Student: The target is an archaeal ACT domain-containing protein, with this sequence: MKEVRILTIDNRGRIVIPQIIRKSLGLTENSQLMLVADSETKEIKINPVGLDTDKKPIKLKITMDDIPGSLAKIASTFGKLGISLMYGESVIVEKDKTAIWTVISPTPDIPMDELKEILEKEGNAKKVEIEENL

The starting design is a 72-residue minibinder: NKNSKYELDISAEEFEDGTVEGSMNLIYDNGKKKMYIPTDKKAAPEYGIDAEELYEIQEKHAKNIIEELDKL

Backbone model:
């Protein structure tokens, strides 16, 4: 029923979710988890993505130029659409040329093909890949 | 900062293997729009970026985002 474990944070802030807990929750390699930290209660809540929201989250993998203004242009495009981000991670693929910004947002009220087109045209994204079933 | 439009938190750290990891958390609020823009950033050792450089890159990203959002 309720599992209790004491976990150790390593020198990079990583923890290991014990195998028995991963099995009981149906977590596998590459499962997506959302961490919500509340500094007032000092609690950390970790859920599979899409469990505790009224709108299903989507994941956008955005390929862009690795130059100072590229991320800002895309962020501004999200702002125009009224989309606030839940999480993001940027990775340099080729320095000064190509980066990937992976973001998680609530599902917007527009079609996914339209969202992709807007990000590419107005946000200058090179490529947008959308995953709806996280 | 007297600008009530945003709150910004940036961190960056270099590890023994030369990997650099950072976090940028931007909350923007101009009374009409409120956006949360959390972004972690990772750079492998072969990219030649140290923690100070990653911190500066994240500051520049945040500045550019604020400038673009101010146009909305």
């Amino acid at each position: 029923m309720k599992e209790v474990r004491i976990l150790t944070i390593d020198n990079r802030g990583r923890i290991v979710i014990p195998q028995i807990i991963r099995k009981s929750l149906g977590l596998t390699e590459n499962s997506q988890l959302m961490l919500v930290a509340d500094s007032e209660t000092k609690e950390i809540k970790i859920n599979p993505v899409g469990l505790d929201t009224d709108k299903k989250p989507i994941k956008l993998k955005i390929t862009m130029d690795d130059i100072p203004g590229s991320l800002a242009k895309i962020a501004s495009t999200f702002g125009k659409l009224g989309i606030s981000l839940m999480y993001g991670e940027s990775v340099i693929v080729e320095k000064d040329k190509t980066a990937i910004w992976t973001v998680i947002s609530p599902t917007p009220d527009i079609p996914m093909d339209e969202l992709k087109e807007i990000l590419e045209k107005e946000g200058n994204a090179k490529k947008v890949e959308i995953e709806e079933n996280l | 900062n007297k600008n009530s439009k945003y709150e910004l938190d940036i961190s960056a750290e270099e590890f023994e293997d030369g990997t650099v990891e950072g976090s940028m958390n931007l909350i923007y609020d101009n009374g009409k729009k409120k956006m949360y823009i959390p972004t972690d950033k990772k750079a492998a050792p072969e990219y030649g970026i140290d923690a100070e450089e990653l911190y500066e890159i994240q500051e520049k990203h945040a500045k550019n985002i604020i400038e673009e959002l101010d146009k909305l």

How does it sit on the target?

Tutor: Every structure and every change in binding here is computed rather than measured. The binder's third strand pairs with a target strand, through backbone hydrogen bonds from binder Tyr36, Pro38 and Asp40 to target Leu85, Gly88 and Ser90. The binder's helix lies against a target helix, covering Leu71, Ala72, Ala75 and Ser76. Each round is compared with the template, meaning the best design so far.

Student: Gain, loss or no change from Asn64Leu in the binder?

Tutor: Essentially no change is predicted, so the template stays. Asn64, on the binder's helix, only grazes target Pro68, Gly69 and Ala72. Leucine rests against Pro68, but that nonpolar contact brings no clear advantage.

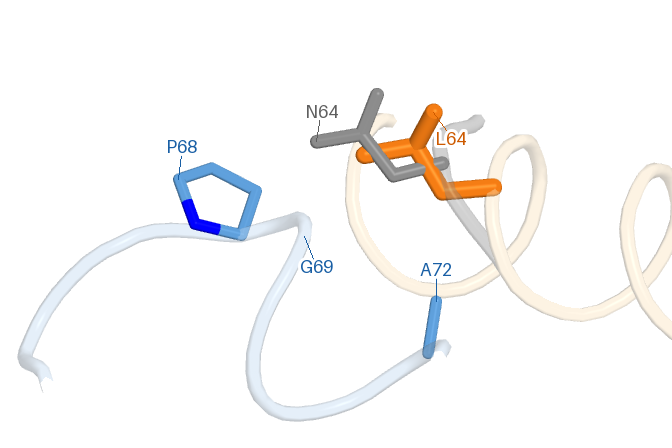
Binder Asn64Leu beside target Pro68, Gly69 and Ala72, with the old side chain gray, the new one orange and the target's residues blue. Each close-up shows one of several predicted models, with close polar atoms joined by dashes; some don't hold up in repeat predictions, and the text doesn't count them.

Student: Is Lys33Ala + Glu68Asp likely to make the binder stickier toward the target?

Tutor: No, it is predicted to be less sticky, and neither substitution is kept. In the template, Lys33 on the third strand touches target Gly79 and hydrogen-bonds to its backbone, while Glu68 on the helix lies against target Ala72 and Ser76. With both shortened, the binder cannot be placed reliably. Lost reach may matter, but the two effects cannot be separated.

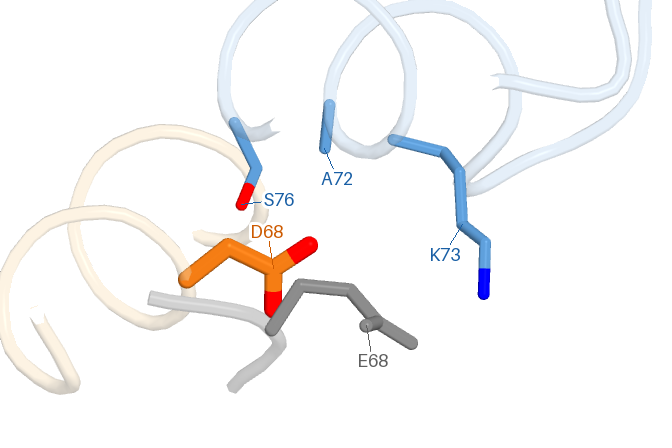
Binder Glu68Asp beside target Ala72, Lys73 and Ser76.

Student: Which direction does binding move with Phe15Tyr?

Tutor: Nowhere; predicted binding stays about flat, and phenylalanine remains. Phe15, on the binder's first strand, leans on target Arg12. Tyrosine makes no lasting contact, and binder Asp17 loses its salt bridge to that arginine. New contacts elsewhere, including a salt bridge from binder Lys42 to target Asp38, may offset those losses.

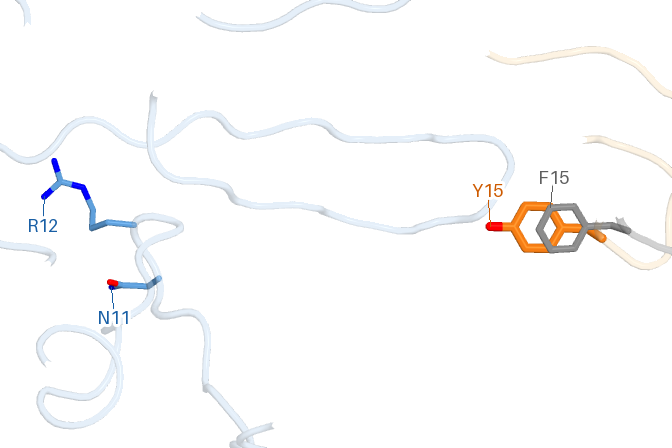
Binder Phe15Tyr with target Asn11 and Arg12.

Student: Gain, loss or no change from Ile49Asp?

Tutor: A predicted loss, so isoleucine stays. Ile49 sits in a binder loop with no consistent target contact, and the aspartate variant has no dependable bound arrangement. The contacts do not explain this result, though replacing a hydrophobic side chain with a charge might unsettle the loop.

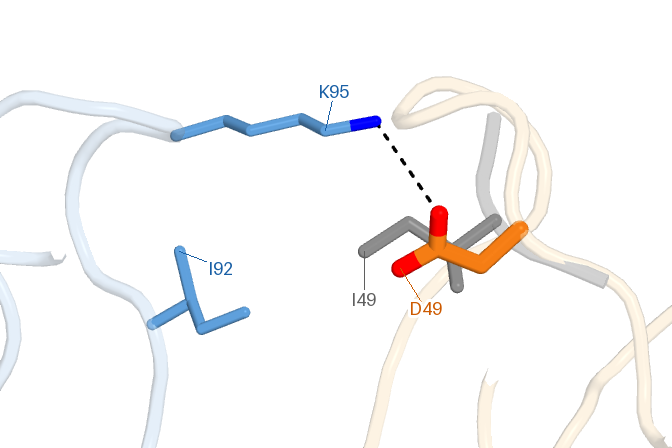
Binder Ile49Asp with target Ile92 and Lys95.

Student: Is Lys33Val likely to make the binder stickier?

Tutor: Yes, it is predicted to be stickier, and this variant becomes the template. Valine gives up the lysine's hydrogen bond and packing at target Gly79, and the binder's contacts with target Arg12 also go. Meanwhile, binder Asp40 and Lys42 gain salt bridges to target Lys45 and Asp38, respectively, and the backbone of binder Tyr47 bonds to target Lys95. Since valine has no steady partner itself, the benefit seems indirect. Its branching near the backbone suits strands and may stabilize this one.

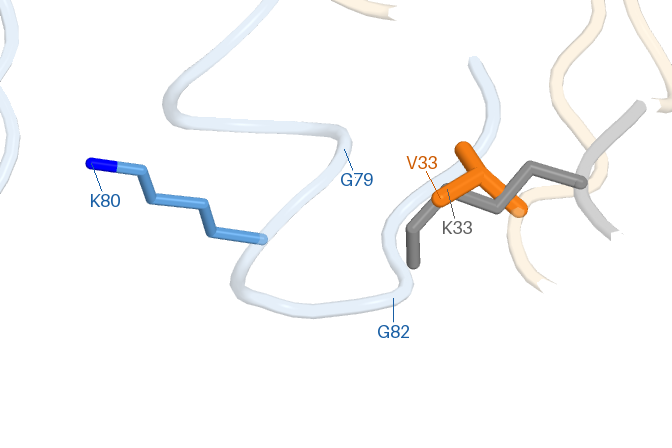
Binder Lys33Val with target Gly79, Lys80 and Gly82.

Student: With Val33 carried forward, which direction does binding move with Met35Asn?

Tutor: Downward in the prediction, so methionine stays. Met35 reaches from the binder's third strand to Ala75, Phe78 and Gly79 on the target helix. Asparagine trades that packing for a hydrogen bond to the backbone of target Ile83. A short polar group probably cannot make up for leaving this nonpolar patch uncovered.

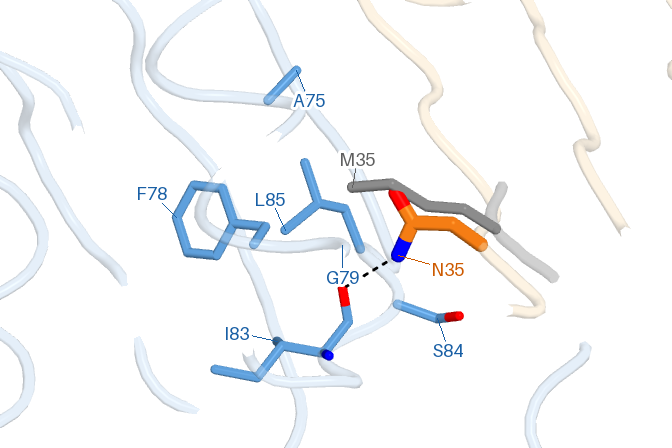
Binder Met35Asn with target Ala75, Phe78, Gly79 and Ile83.

Student: Gain, loss or no change from Ile37Ala?

Tutor: A computed loss, and the template is unchanged. Ile37, on the binder's third strand, presses against target Trp101, which alanine no longer reaches. The neighbors rearrange too: binder Lys34 replaces Tyr36 in bonding to target Ser84, and binder Pro38 loses target Leu85. Isoleucine's bulk against the aromatic ring probably helps seat the strand.

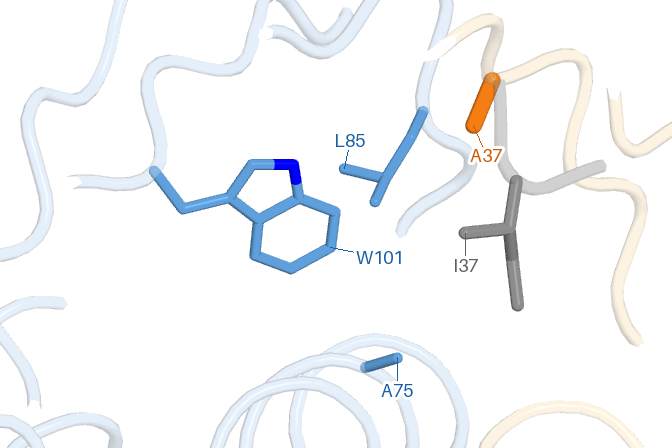
Binder Ile37Ala with target Ala75, Leu85 and Trp101.

Student: Is Leu72Glu likely to make the binder stickier?

Tutor: No, it is expected to be less sticky, so leucine remains. Leu72, at the binder's tail, lies against target Gly79 and Lys80. Glutamate keeps touching Lys80 and adds a salt bridge to it, but loses Gly79. Elsewhere, binder Asp40 loses its bridge to target Lys45, and binder His61 leaves target Pro68. Water competes for charged groups, so the new pair may be worth less than the contacts surrendered.

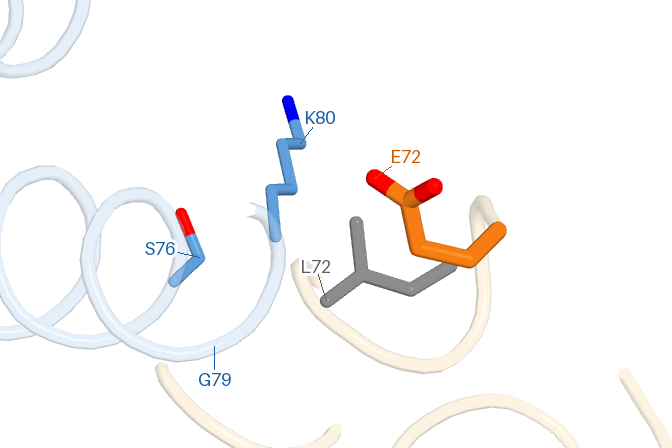
Binder Leu72Glu with target Ser76, Gly79 and Lys80.

Student: Which direction does binding move with Met35Leu?

Tutor: Downward, as modelled, and Met35 is retained. Where methionine covers target Ala75, Phe78 and Gly79, leucine holds only Gly79, and binder Glu68 slips away from target Ser76. Being hydrophobic is apparently not enough here: the patch seems to suit methionine's longer, unbranched chain.

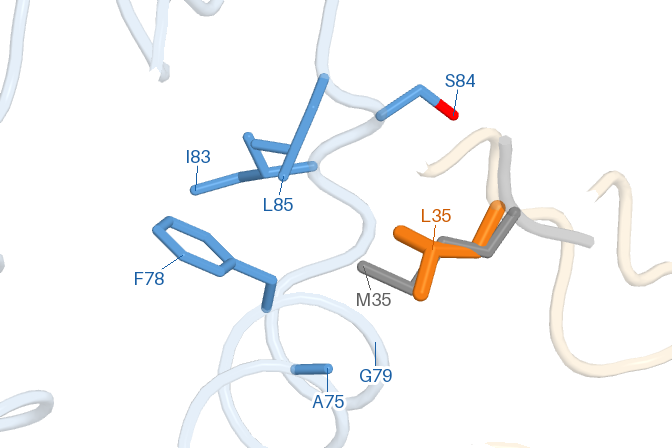
Binder Met35Leu with target Ala75, Phe78, Gly79 and Leu85.

Student: Gain, loss or no change from Glu68Phe?

Tutor: A large predicted loss, so glutamate stays. Binder Glu68 lies along target Ala72 and Ser76, while the phenylalanine variant yields no trustworthy placement. A rigid ring may fit badly where the helices meet, but there are no reliable new contacts to confirm that.

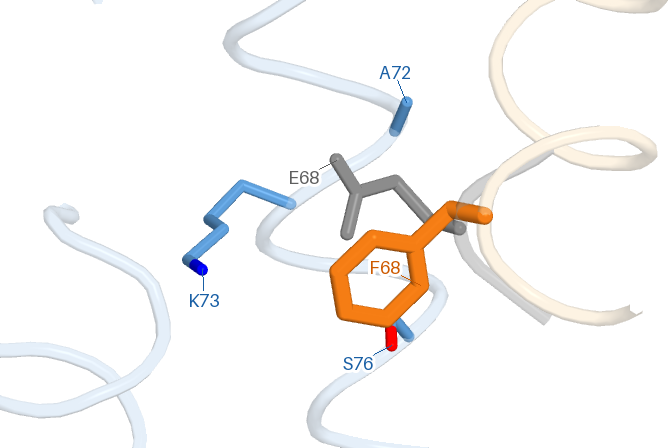
Binder Glu68Phe, laid onto the template's pose, with target Ala72, Lys73 and Ser76.

Student: Is Ile65Phe likely to make the binder stickier?

Tutor: No, it is predicted to be far less sticky, and it is set aside. Ile65, on the binder's helix, nestles against target Leu71, Ala72 and Ala75. With phenylalanine, the binder's position becomes uncertain. Both residues are nonpolar, so size and shape are the likelier problem.

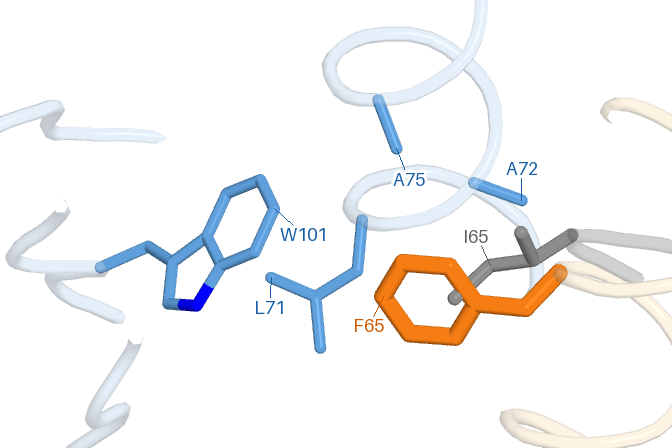
Binder Ile65Phe with target Leu71, Ala72, Ala75 and Trp101.

Student: Which direction does binding move with Ile65Leu?

Tutor: Predicted binding moves downward, so Ile65 stays. Leucine keeps target Leu71 and Ala72 but misses Ala75, and the binder shifts. Its Lys34 backbone now bonds to target Ser84 and Leu85, while its Met35, Tyr36 and Pro38 lose contacts. Leucine and isoleucine are the same size, which suggests that even the position of the branch matters here.

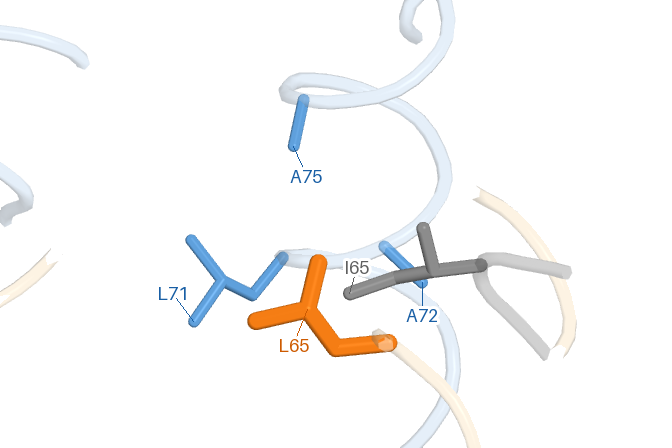
Binder Ile65Leu with target Leu71, Ala72 and Ala75.

Student: Gain, loss or no change from Met35Trp?

Tutor: A large computed loss, leaving the template as it is. Methionine's fit against target Ala75, Phe78 and Gly79 gives way to a complex too uncertain to interpret. Tryptophan is probably too bulky. Taken with asparagine and leucine, this points to a slim, flexible, nonpolar side chain.

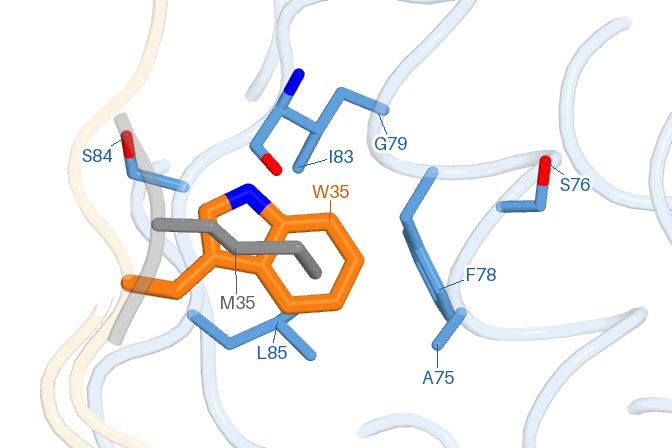
Binder Met35Trp with target Ala75, Ser76, Phe78 and Gly79.

Student: Is His61Phe likely to make the binder stickier?

Tutor: No, far less sticky by prediction, so histidine remains. His61, on the binder's helix, sits against target Pro68, and the variant finds no convincing way to dock. Phenylalanine is somewhat larger and lacks histidine's polar nitrogens. Either difference could matter, and the contacts cannot tell us which.

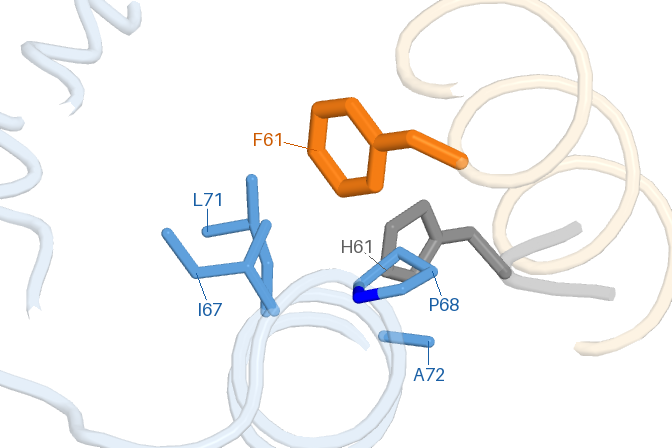
Binder His61Phe with target Ile67, Pro68, Leu71 and Ala72.

Student: Which direction does binding move with Asp40Ile + Lys41Phe?

Tutor: Sharply upward in the prediction, and both substitutions join Val33 in the template. On the binder's third strand, Asp40 has a salt bridge to target Lys45 and a hydrogen bond to target Tyr87. Isoleucine instead packs against Tyr87, preserving the backbone bonds to target Gly88 and Ser90. Binder Lys41 hydrogen-bonds to target Ser90 and touches Ile92, whereas phenylalanine lies against target Ser90 and Leu71.

Burying nonpolar surface on both faces of the paired strands plausibly outweighs the lost polar contacts. Because the substitutions come together, neither can take the credit alone.

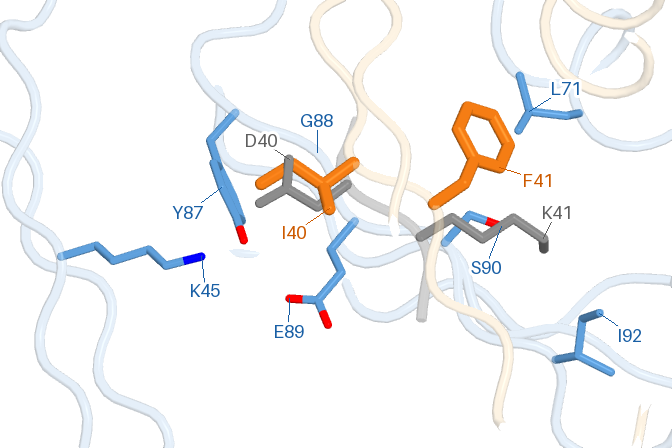
Binder Asp40Ile + Lys41Phe with target Lys45, Leu71, Tyr87, Gly88, Ser90 and Ile92.

Student: Gain, loss or no change from Asn64Ala?

Tutor: A predicted gain, and alanine enters the template. Where asparagine merely brushes target Pro68, Gly69 and Ala72, alanine settles against Pro68. Binder Ile49 also picks up target Lys95, while binder Glu68 loses target Ser76. Leucine at position 64 reaches Pro68 too, without benefit, so alanine's small size and preference for helices may be what count. The two are judged on different templates, however, which limits the comparison.

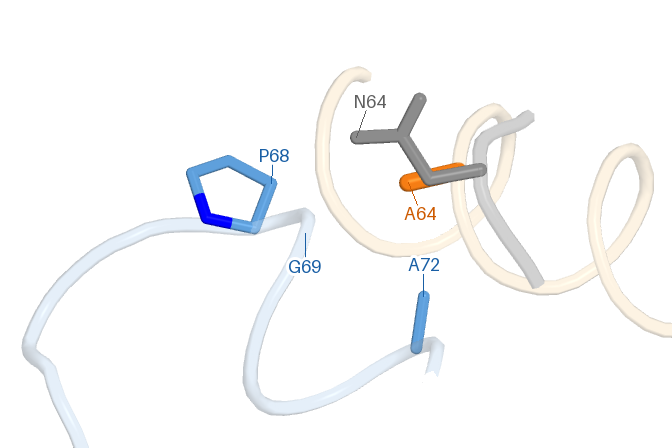
Binder Asn64Ala with target Pro68, Gly69 and Ala72.

Student: Which design comes out best overall?

Tutor: The one carrying Lys33Val + Asp40Ile + Lys41Phe + Asn64Ala. It is predicted to bind far better than the start, and its interface is modelled with confidence.

Its sequence is: NKNSKYELDISAEEFEDGTVEGSMNLIYDNGKVKMYIPTIFKAAPEYGIDAEELYEIQEKHAKAIIEELDKL

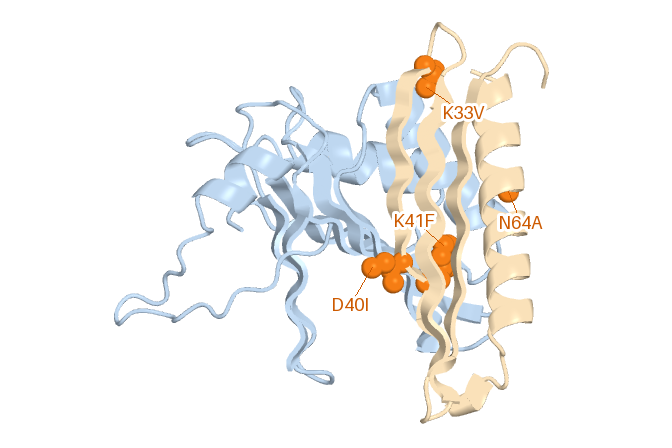
The whole final complex, with the target pale blue, the binder pale orange and the side chains that differ from the start as orange spheres.

Student: So what does this target want from a binder?

Tutor: The predictions favor a strand that pairs its backbone with target Leu85, Gly88 and Ser90 and carries well-fitted nonpolar side chains. That means flexible Met35 against target Ala75, Phe78 and Gly79, and Ile37 against target Trp101. It also means Ile40 and Phe41 together, reaching target Tyr87 and Leu71, and valine over lysine at binder position 33. Polar contacts accompany these, with binder Thr39 hydrogen-bonding to target Trp101 and binder Lys42 bridging to target Glu89.

On the binder's helix, they favor histidine at 61 and a small alanine at 64 beside target Pro68, isoleucine at 65 against target Leu71, Ala72 and Ala75, and glutamate at 68 beside target Ala72 and Lys73.

They disfavor tryptophan at binder position 35, phenylalanine at 61, 65 or 68, trimming Ile37 to alanine, and the polar or acidic replacements tried at 35, 49 and 72. Even leucine falls short at 35 and 65, so nonpolar surface seems to improve predicted binding only where its shape fits.